# Mutating a minibinder against a Fusobacterium DUF2628 protein

The target is a DUF2628 domain-containing protein from Fusobacterium.

Target sequence: MDTKLYENQEILEAYIGTPDKIEWYKKTFESYNVNGIEKFSWNWSWYSFFFPFVYLTYRKCYLEAFIIWFFQTHFFMFFSLSFPFFKPIINIIFGFLCPWLVYKKYRKSIKKIERTEKEFEIQIEMAKKLGGVNVI

Starting binder sequence: SFMEEYYLIDMQIQIRMAKLKKILLKIKKEGPEKASKEELEEIGRILTRIAELTEEMFELMKEAAQ

Modelled complex:
Amino acid sequence: MDTKLYENQEILEAYIGTPDKIEWYKKTFESYNVNGIEKFSWNWSWYSFFFPFVYLTYRKCYLEAFIIWFFQTHFFMFFSLSFPFFKPIINIIFGFLCPWLVYKKYRKSIKKIERTEKEFEIQIEMAKKLGGVNVI
Amino acid sequence: SFMEEYYLIDMQIQIRMAKLKKILLKIKKEGPEKASKEELEEIGRILTRIAELTEEMFELMKEAAQ
């Protein structure tokens, strides 16, 4: 079967690592892949809306978590001098954005695996290592 | 833990951002020509603290990523 590694369902399941979330991530990630092209799609996460930093660090997206934290604490504070209702708008943005950031990290992680390992069983073990969840 | 360190750094930044916002709103309302030397020096101290705390957060994220 001629499939790309990032589309392989066993790899995805190994990367996600949380059985109760696998079906949601399968559907969500499928929506971001349009004929092999990464394309943003509107996928809502209530957890990302309320707790974007926790969501991203839970999925080991630490650079992304730092960037949104930096933006939120530095840009939002100054911008709120003129726009007091800006906070709910930003939270809505995170509700749609954070699943996309996890997908981007997934694609980057799979690319790293493809560069370093060729045997599928070893690729599965790397997906479990690079993915999964952070114990917070 | 990681979350405890995060919350402590974030809280300290939030407190200082709130102080900075209060000073900047006062200056905006009264006009920048009326800002006292003490207010301008306080802004500088607050900005320095925020930069230090931001660096601490960056280091915390680097440690978590290892």

All structures and outcomes here are computed rather than measured, so real binding may differ.

## Design 1

Q: Is p.Phe2Leu + p.Gln14Val + p.Met57Ile deleterious to binding?

A: Yes, it is predicted to be highly deleterious. In the starting binder, our first template, Phe2 rests against target Phe53 and Thr57, Gln14 grazes target Thr73 and Met77, and Met57 meets target Phe66 and Trp69. The variant cannot be placed reliably, and no single mutation can be blamed.

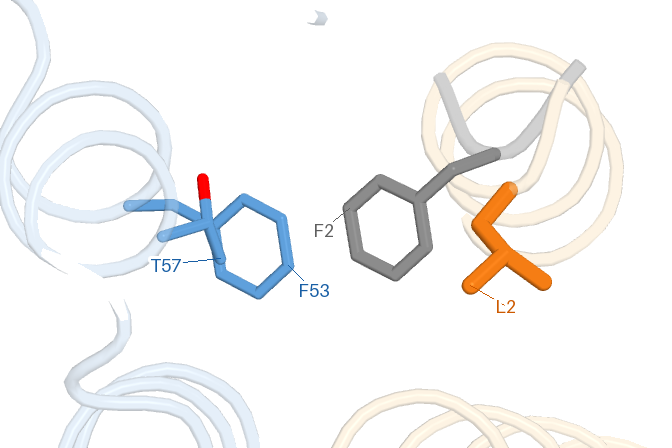
The p.Phe2Leu mutation overlaid on the template's pose near target Phe53 and Thr57, with the old side chain gray, the new one orange and target residues blue. In every panel, a dashed line is a polar contact in that particular model; only those that persist from model to model count as bonds in the text.

## Design 2

Q: Suppose someone swaps in p.Gln12Ala. Is that an upgrade?

A: No, a large predicted downgrade. Gln12, on the binder's first helix, has no consistent target contact, yet alanine leaves the binding mode uncertain. The contacts do not explain this.

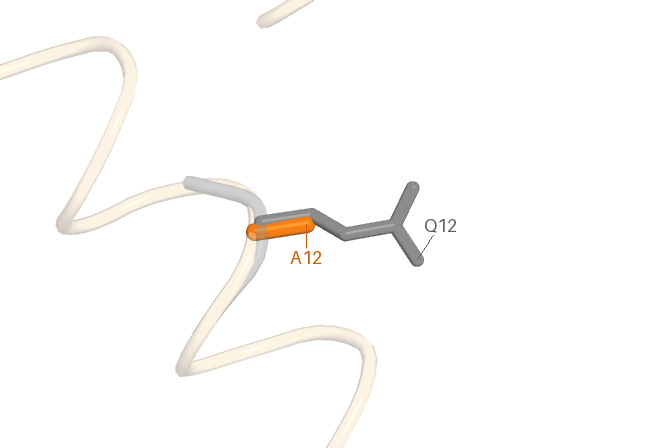
The p.Gln12Ala mutation overlaid on the template's pose, with no target residue close enough to draw.

## Design 3

Q: Better, worse or tie: which tag fits p.Phe2Met + p.Met17Val + p.Lys21Phe?

A: Far worse, by prediction. In the template, binder Met17 lies against target His74, Met77 and Phe78, and binder Lys21 against target Leu81. With both changed alongside binder Phe2, no dependable complex emerges, and the individual effects cannot be separated.

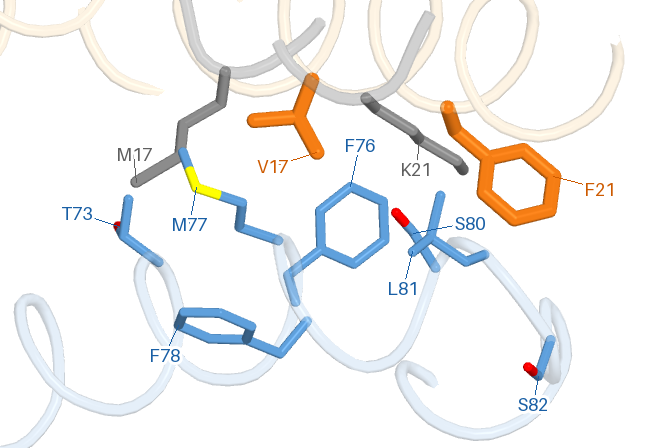
The p.Met17Val + p.Lys21Phe mutations near target Met77, Phe78 and Leu81.

## Design 4

Q: Is p.Met3Arg + p.Tyr6His + p.Lys21Phe an improvement over the template?

A: No, it is a predicted step backward. Before the change, binder Met3 touches target Ile136, and binder Tyr6 touches target Phe53 and Trp69. More polar side chains may suit these greasy partners poorly, but the variant's placement is uncertain and binder Lys21 changes too.

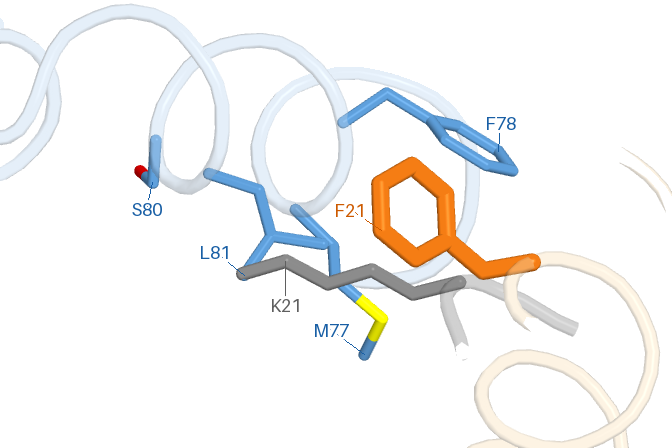
The p.Lys21Phe mutation near target Met77, Phe78, Ser80 and Leu81.

## Design 5

Q: Up, down or flat: how does p.Thr54Ile affect predicted binding?

A: Sharply down. Thr54, on the binder's second helix, sits against target Phe70 and His74 and hydrogen-bonds to the histidine. Isoleucine has no hydroxyl to make that bond, which may be why the variant finds no convincing fit.

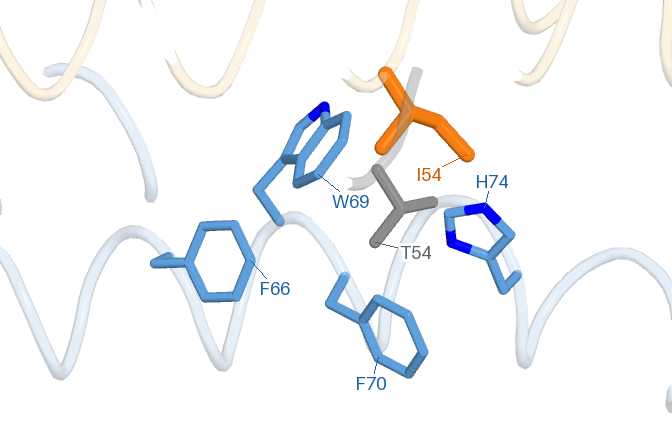
The p.Thr54Ile mutation among target Phe66, Trp69, Phe70 and His74.

## Design 6

Q: How does p.Ile13Arg rate as a modification?

A: Very harmful, the prediction suggests. Ile13, on the binder's first helix, leans on target Trp69, whereas the arginine variant has no trustworthy pose. A long, charged side chain may be hard to accommodate here.

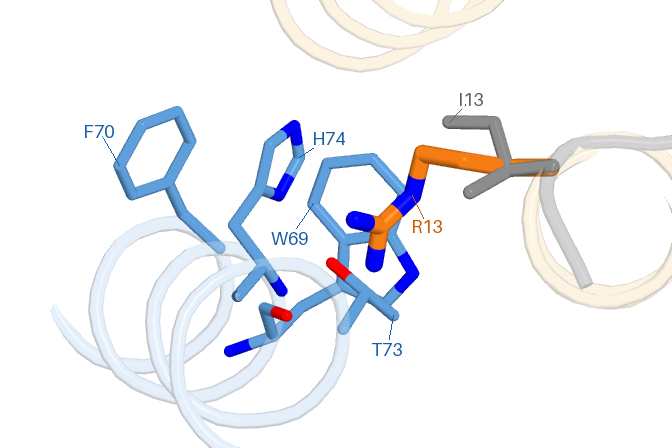
The p.Ile13Arg mutation overlaid on the template's pose near target Trp69, Phe70, Thr73 and His74.

## Design 7

Q: Is p.Ile13Thr deleterious to binding?

A: No, it is predicted to be strongly advantageous, and it becomes the template. Binder Thr13 keeps the contact with target Trp69. Binder Thr54 shifts its packing from target His74 to Phe66 while retaining its hydrogen bond. Threonine is branched like isoleucine but smaller and more polar, so this site seems to prefer a compact, uncharged residue.

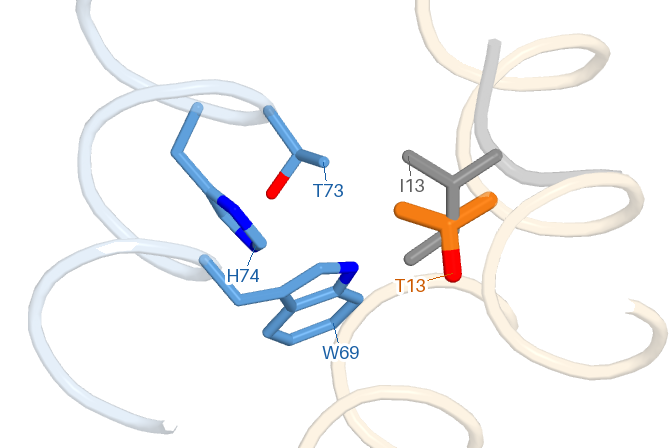
The p.Ile13Thr mutation beside target Trp69, Thr73 and His74.

## Design 8

Q: Would swapping in p.Tyr6Ala + p.Tyr7Leu + p.Thr54Glu be an upgrade?

A: Yes, a predicted upgrade, and all three mutations join the template. Binder Ala6 only brushes target Phe53, giving up tyrosine's packing, while binder Leu7 gains a faint contact with target Val54. Binder Glu54 still meets target Phe70 and hydrogen-bonds to His74, but trades target Phe66 for Trp69.

Elsewhere, binder Phe2 moves from target Phe53 to Tyr62, binder Met3 gains target Thr57 and Asn134, and binder Met17 loses target His74 and Phe78. Glutamate plausibly suits the histidine, but the credit belongs to the set.

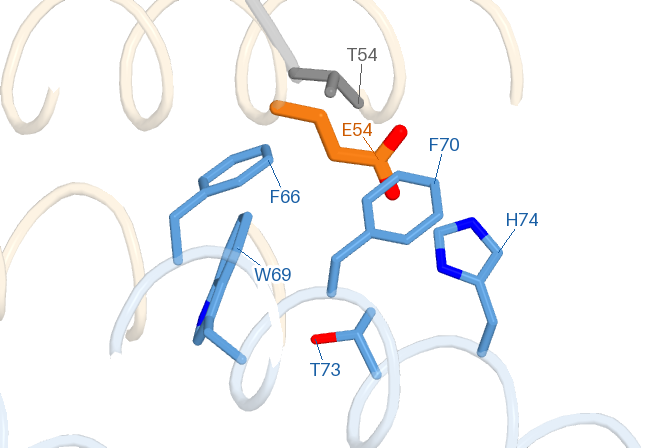
The p.Thr54Glu mutation near target Phe66, Trp69, Phe70 and His74.

## Design 9

Q: Should p.Met17Val be tagged better, worse or tie?

A: Better, as modelled, and it is carried forward. Binder Met17 reaches target Thr73 and Met77, while valine keeps only Met77. Binder Leu24 also loses touch with target Met77. A shorter, less flexible side chain may settle more easily, even with less contact. This mutation was also in design 3, so its companions or the older template presumably account for that result.

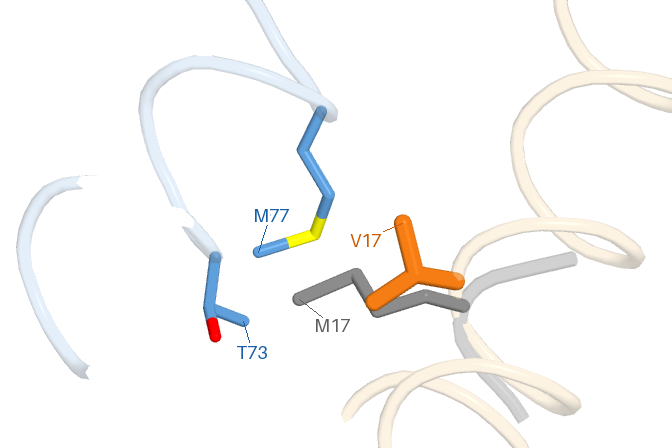
The p.Met17Val mutation beside target Thr73 and Met77.

## Design 10

Q: Does p.Leu47Met improve on the template?

A: No, predicted binding is on par, and the template stays. Leu47, on the binder's second helix, just skims target Met77, and methionine makes no lasting contact. There seems to be little at stake in this swap.

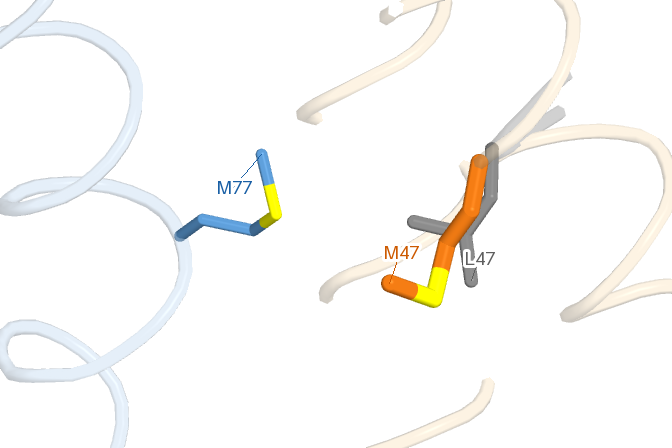
The p.Leu47Met mutation near target Met77.

## Design 11

Q: Does p.Phe58His + p.Ala64Met + p.Ala65Gly send predicted binding up, down or leave it flat?

A: Far down. In the template, binder Phe58 meets target Phe66, and binder Ala64 and Ala65 nestle against target Tyr62. The variant cannot be positioned with confidence. Histidine adds polarity, methionine adds bulk and glycine tends to loosen helices, so any of them could contribute.

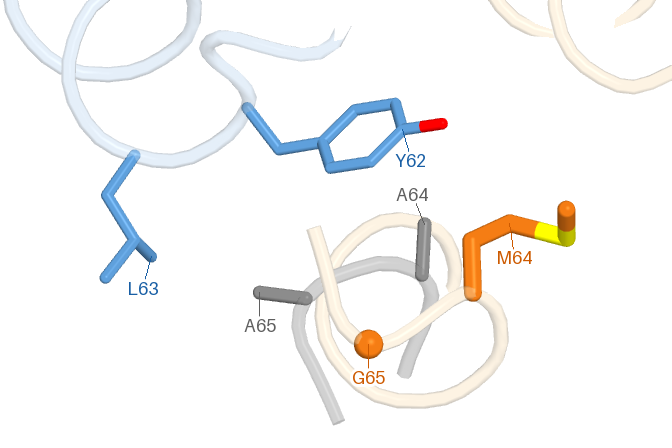
The p.Ala64Met + p.Ala65Gly mutations overlaid on the template's pose near target Tyr62 and Leu63.

## Design 12

Q: What rating does p.Leu53Arg earn?

A: Most likely neutral for modelled binding, so it is not kept. Leucine and arginine at binder position 53 both make only glancing contact with target Trp69. The new charge can probably stay in solvent.

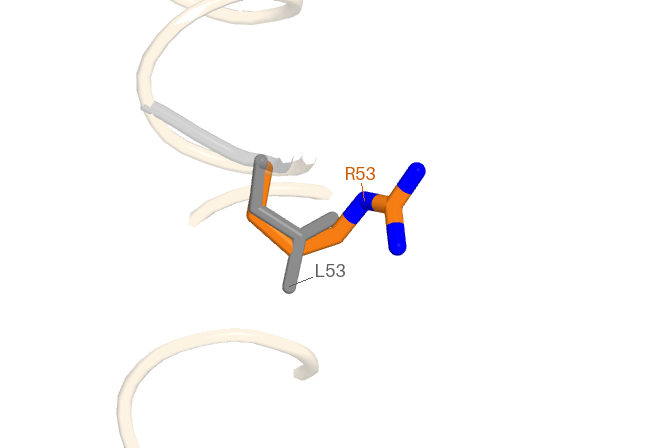
The p.Leu53Arg mutation, with no target residue near enough to show.

## Design 13

Q: Is p.Phe58Ile deleterious to binding?

A: Yes, it is expected to be deleterious. Isoleucine still touches target Phe66, but binder Met61 loses its own contact with that ring, while binder Phe2 picks up target Asn134. The larger aromatic side chain may better support the packing around target Phe66.

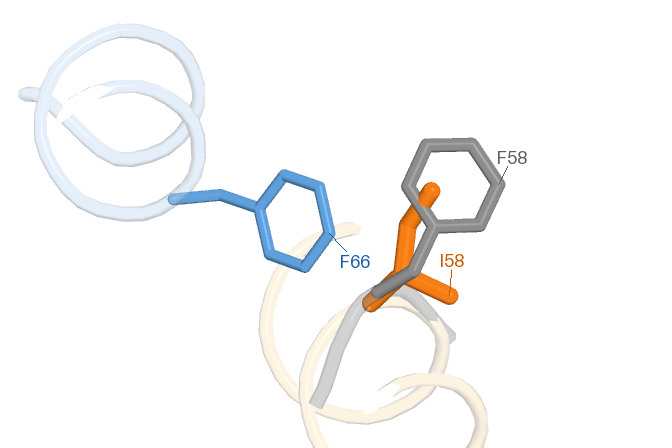
The p.Phe58Ile mutation beside target Phe66.

## Design 14

Q: Suppose the binder takes p.Asp10Leu + p.Glu54Ile + p.Phe58Trp. Is that an upgrade?

A: No, a major predicted downgrade, with no reliable binding mode. The template has hydrogen bonds from binder Asp10 to target Trp69 and from binder Glu54 to target His74, and neither replacement side chain can make them. This echoes design 5, although tryptophan's bulk beside target Phe66 could also matter.

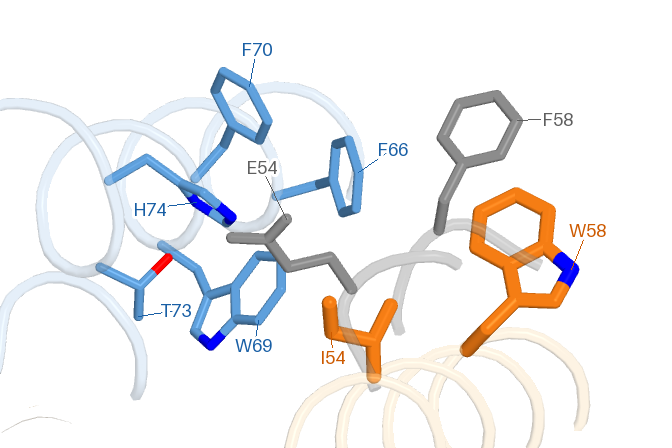
The p.Glu54Ile + p.Phe58Trp mutations near target Phe66, Trp69, Phe70 and His74.

## Design 15

Q: Better, worse or tie: where does p.Met57Val land?

A: Much worse in the prediction. Like methionine, valine contacts target Phe53, Phe66 and Trp69. However, the hydrogen bonds from binder Asp10 and Gln14 to target Trp69 and Thr73 disappear. Binder Phe2 exchanges target Tyr62 for Asn134, and binder Ser1 and Met3 gain target Ile136 and Val54, respectively. The shorter side chain may reach the aromatic cluster only by shifting the binder's first helix.

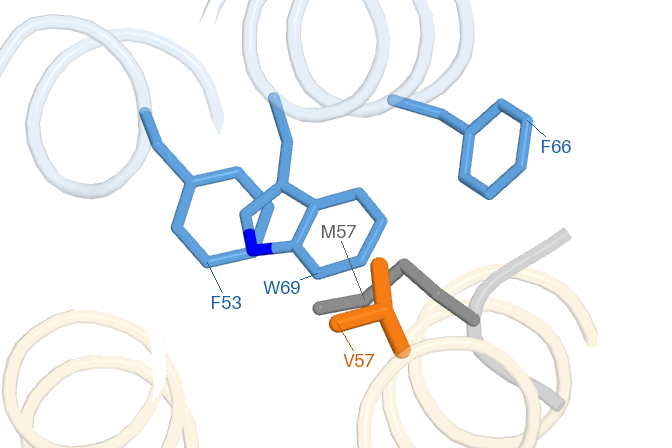
The p.Met57Val mutation among target Phe53, Phe66 and Trp69.

## Design 16

Q: Is p.Leu20Val + p.Met57Tyr + p.Ala64Met an improvement over the template?

A: No, it is a big predicted step backward. In the template, binder Leu20 touches target Met77, binder Met57 sits in the aromatic cluster, and binder Ala64 meets target Tyr62. Tyrosine may crowd the cluster, but with simultaneous changes and an unresolved pose, that remains a guess.

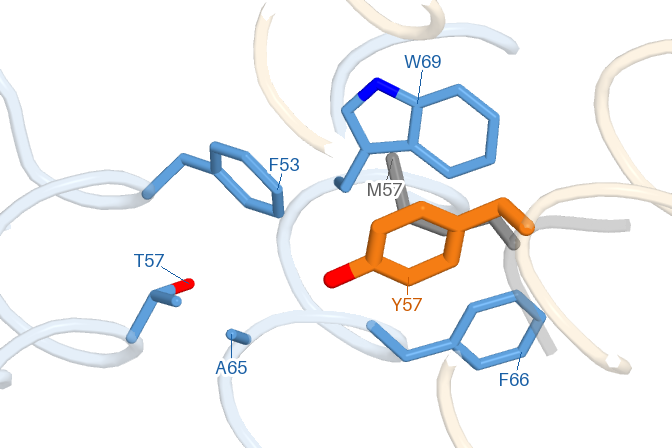
The p.Met57Tyr mutation near target Phe53, Thr57, Phe66 and Trp69.

## What this target wants

The best overall is design 9, predicted to bind far better than the start. It carries p.Tyr6Ala + p.Tyr7Leu + p.Ile13Thr + p.Met17Val + p.Thr54Glu.

Final binder sequence: SFMEEALLIDMQTQIRVAKLKKILLKIKKEGPEKASKEELEEIGRILTRIAELEEEMFELMKEAAQ

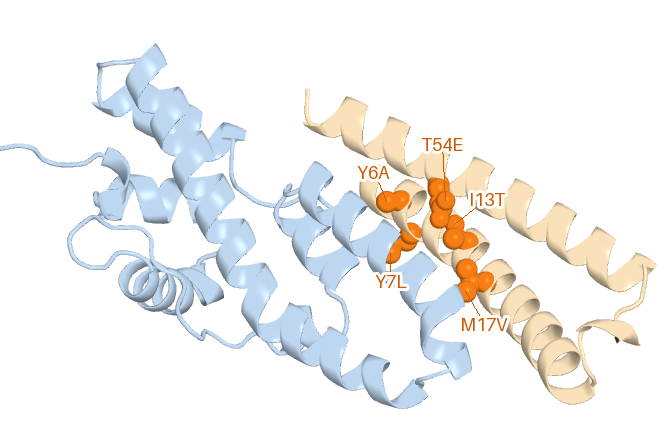
The final complex, with the target pale blue, the binder pale orange and side chains that differ from the start as orange spheres.

The predictions favor two helices covering a largely hydrophobic target surface. In the confidently modelled final complex, binder Met57, Phe58 and Met61 cover the aromatic cluster of target Phe53, Phe66 and Trp69. Flexible methionine is preferred to valine at binder position 57, and phenylalanine to isoleucine at 58. On the first helix, compact side chains do best at two sites: binder Thr13 against target Trp69, and binder Val17 against target Met77.

Hydrogen bonds accompany this packing. Binder position 54 appears to need a polar partner for target His74, such as glutamate or threonine. Binder Asp10, Gln14 and Lys21 bond to target Trp69, Thr73 and Ser80, respectively, though none is tested alone. Nor are the residues at the ends of the interface, where binder Phe2, Ala64 and Ala65 meet target Tyr62, binder Met3 meets target Asn134 and Ile136, and binder Leu24 and Leu25 meet target Leu81.

In the binder, the predictions argue against arginine at 13, isoleucine at 54 and shorter, branched replacements at 57 and 58. They also favor keeping Gln12 over alanine, a reminder that a residue without a steady target contact is not always free to change.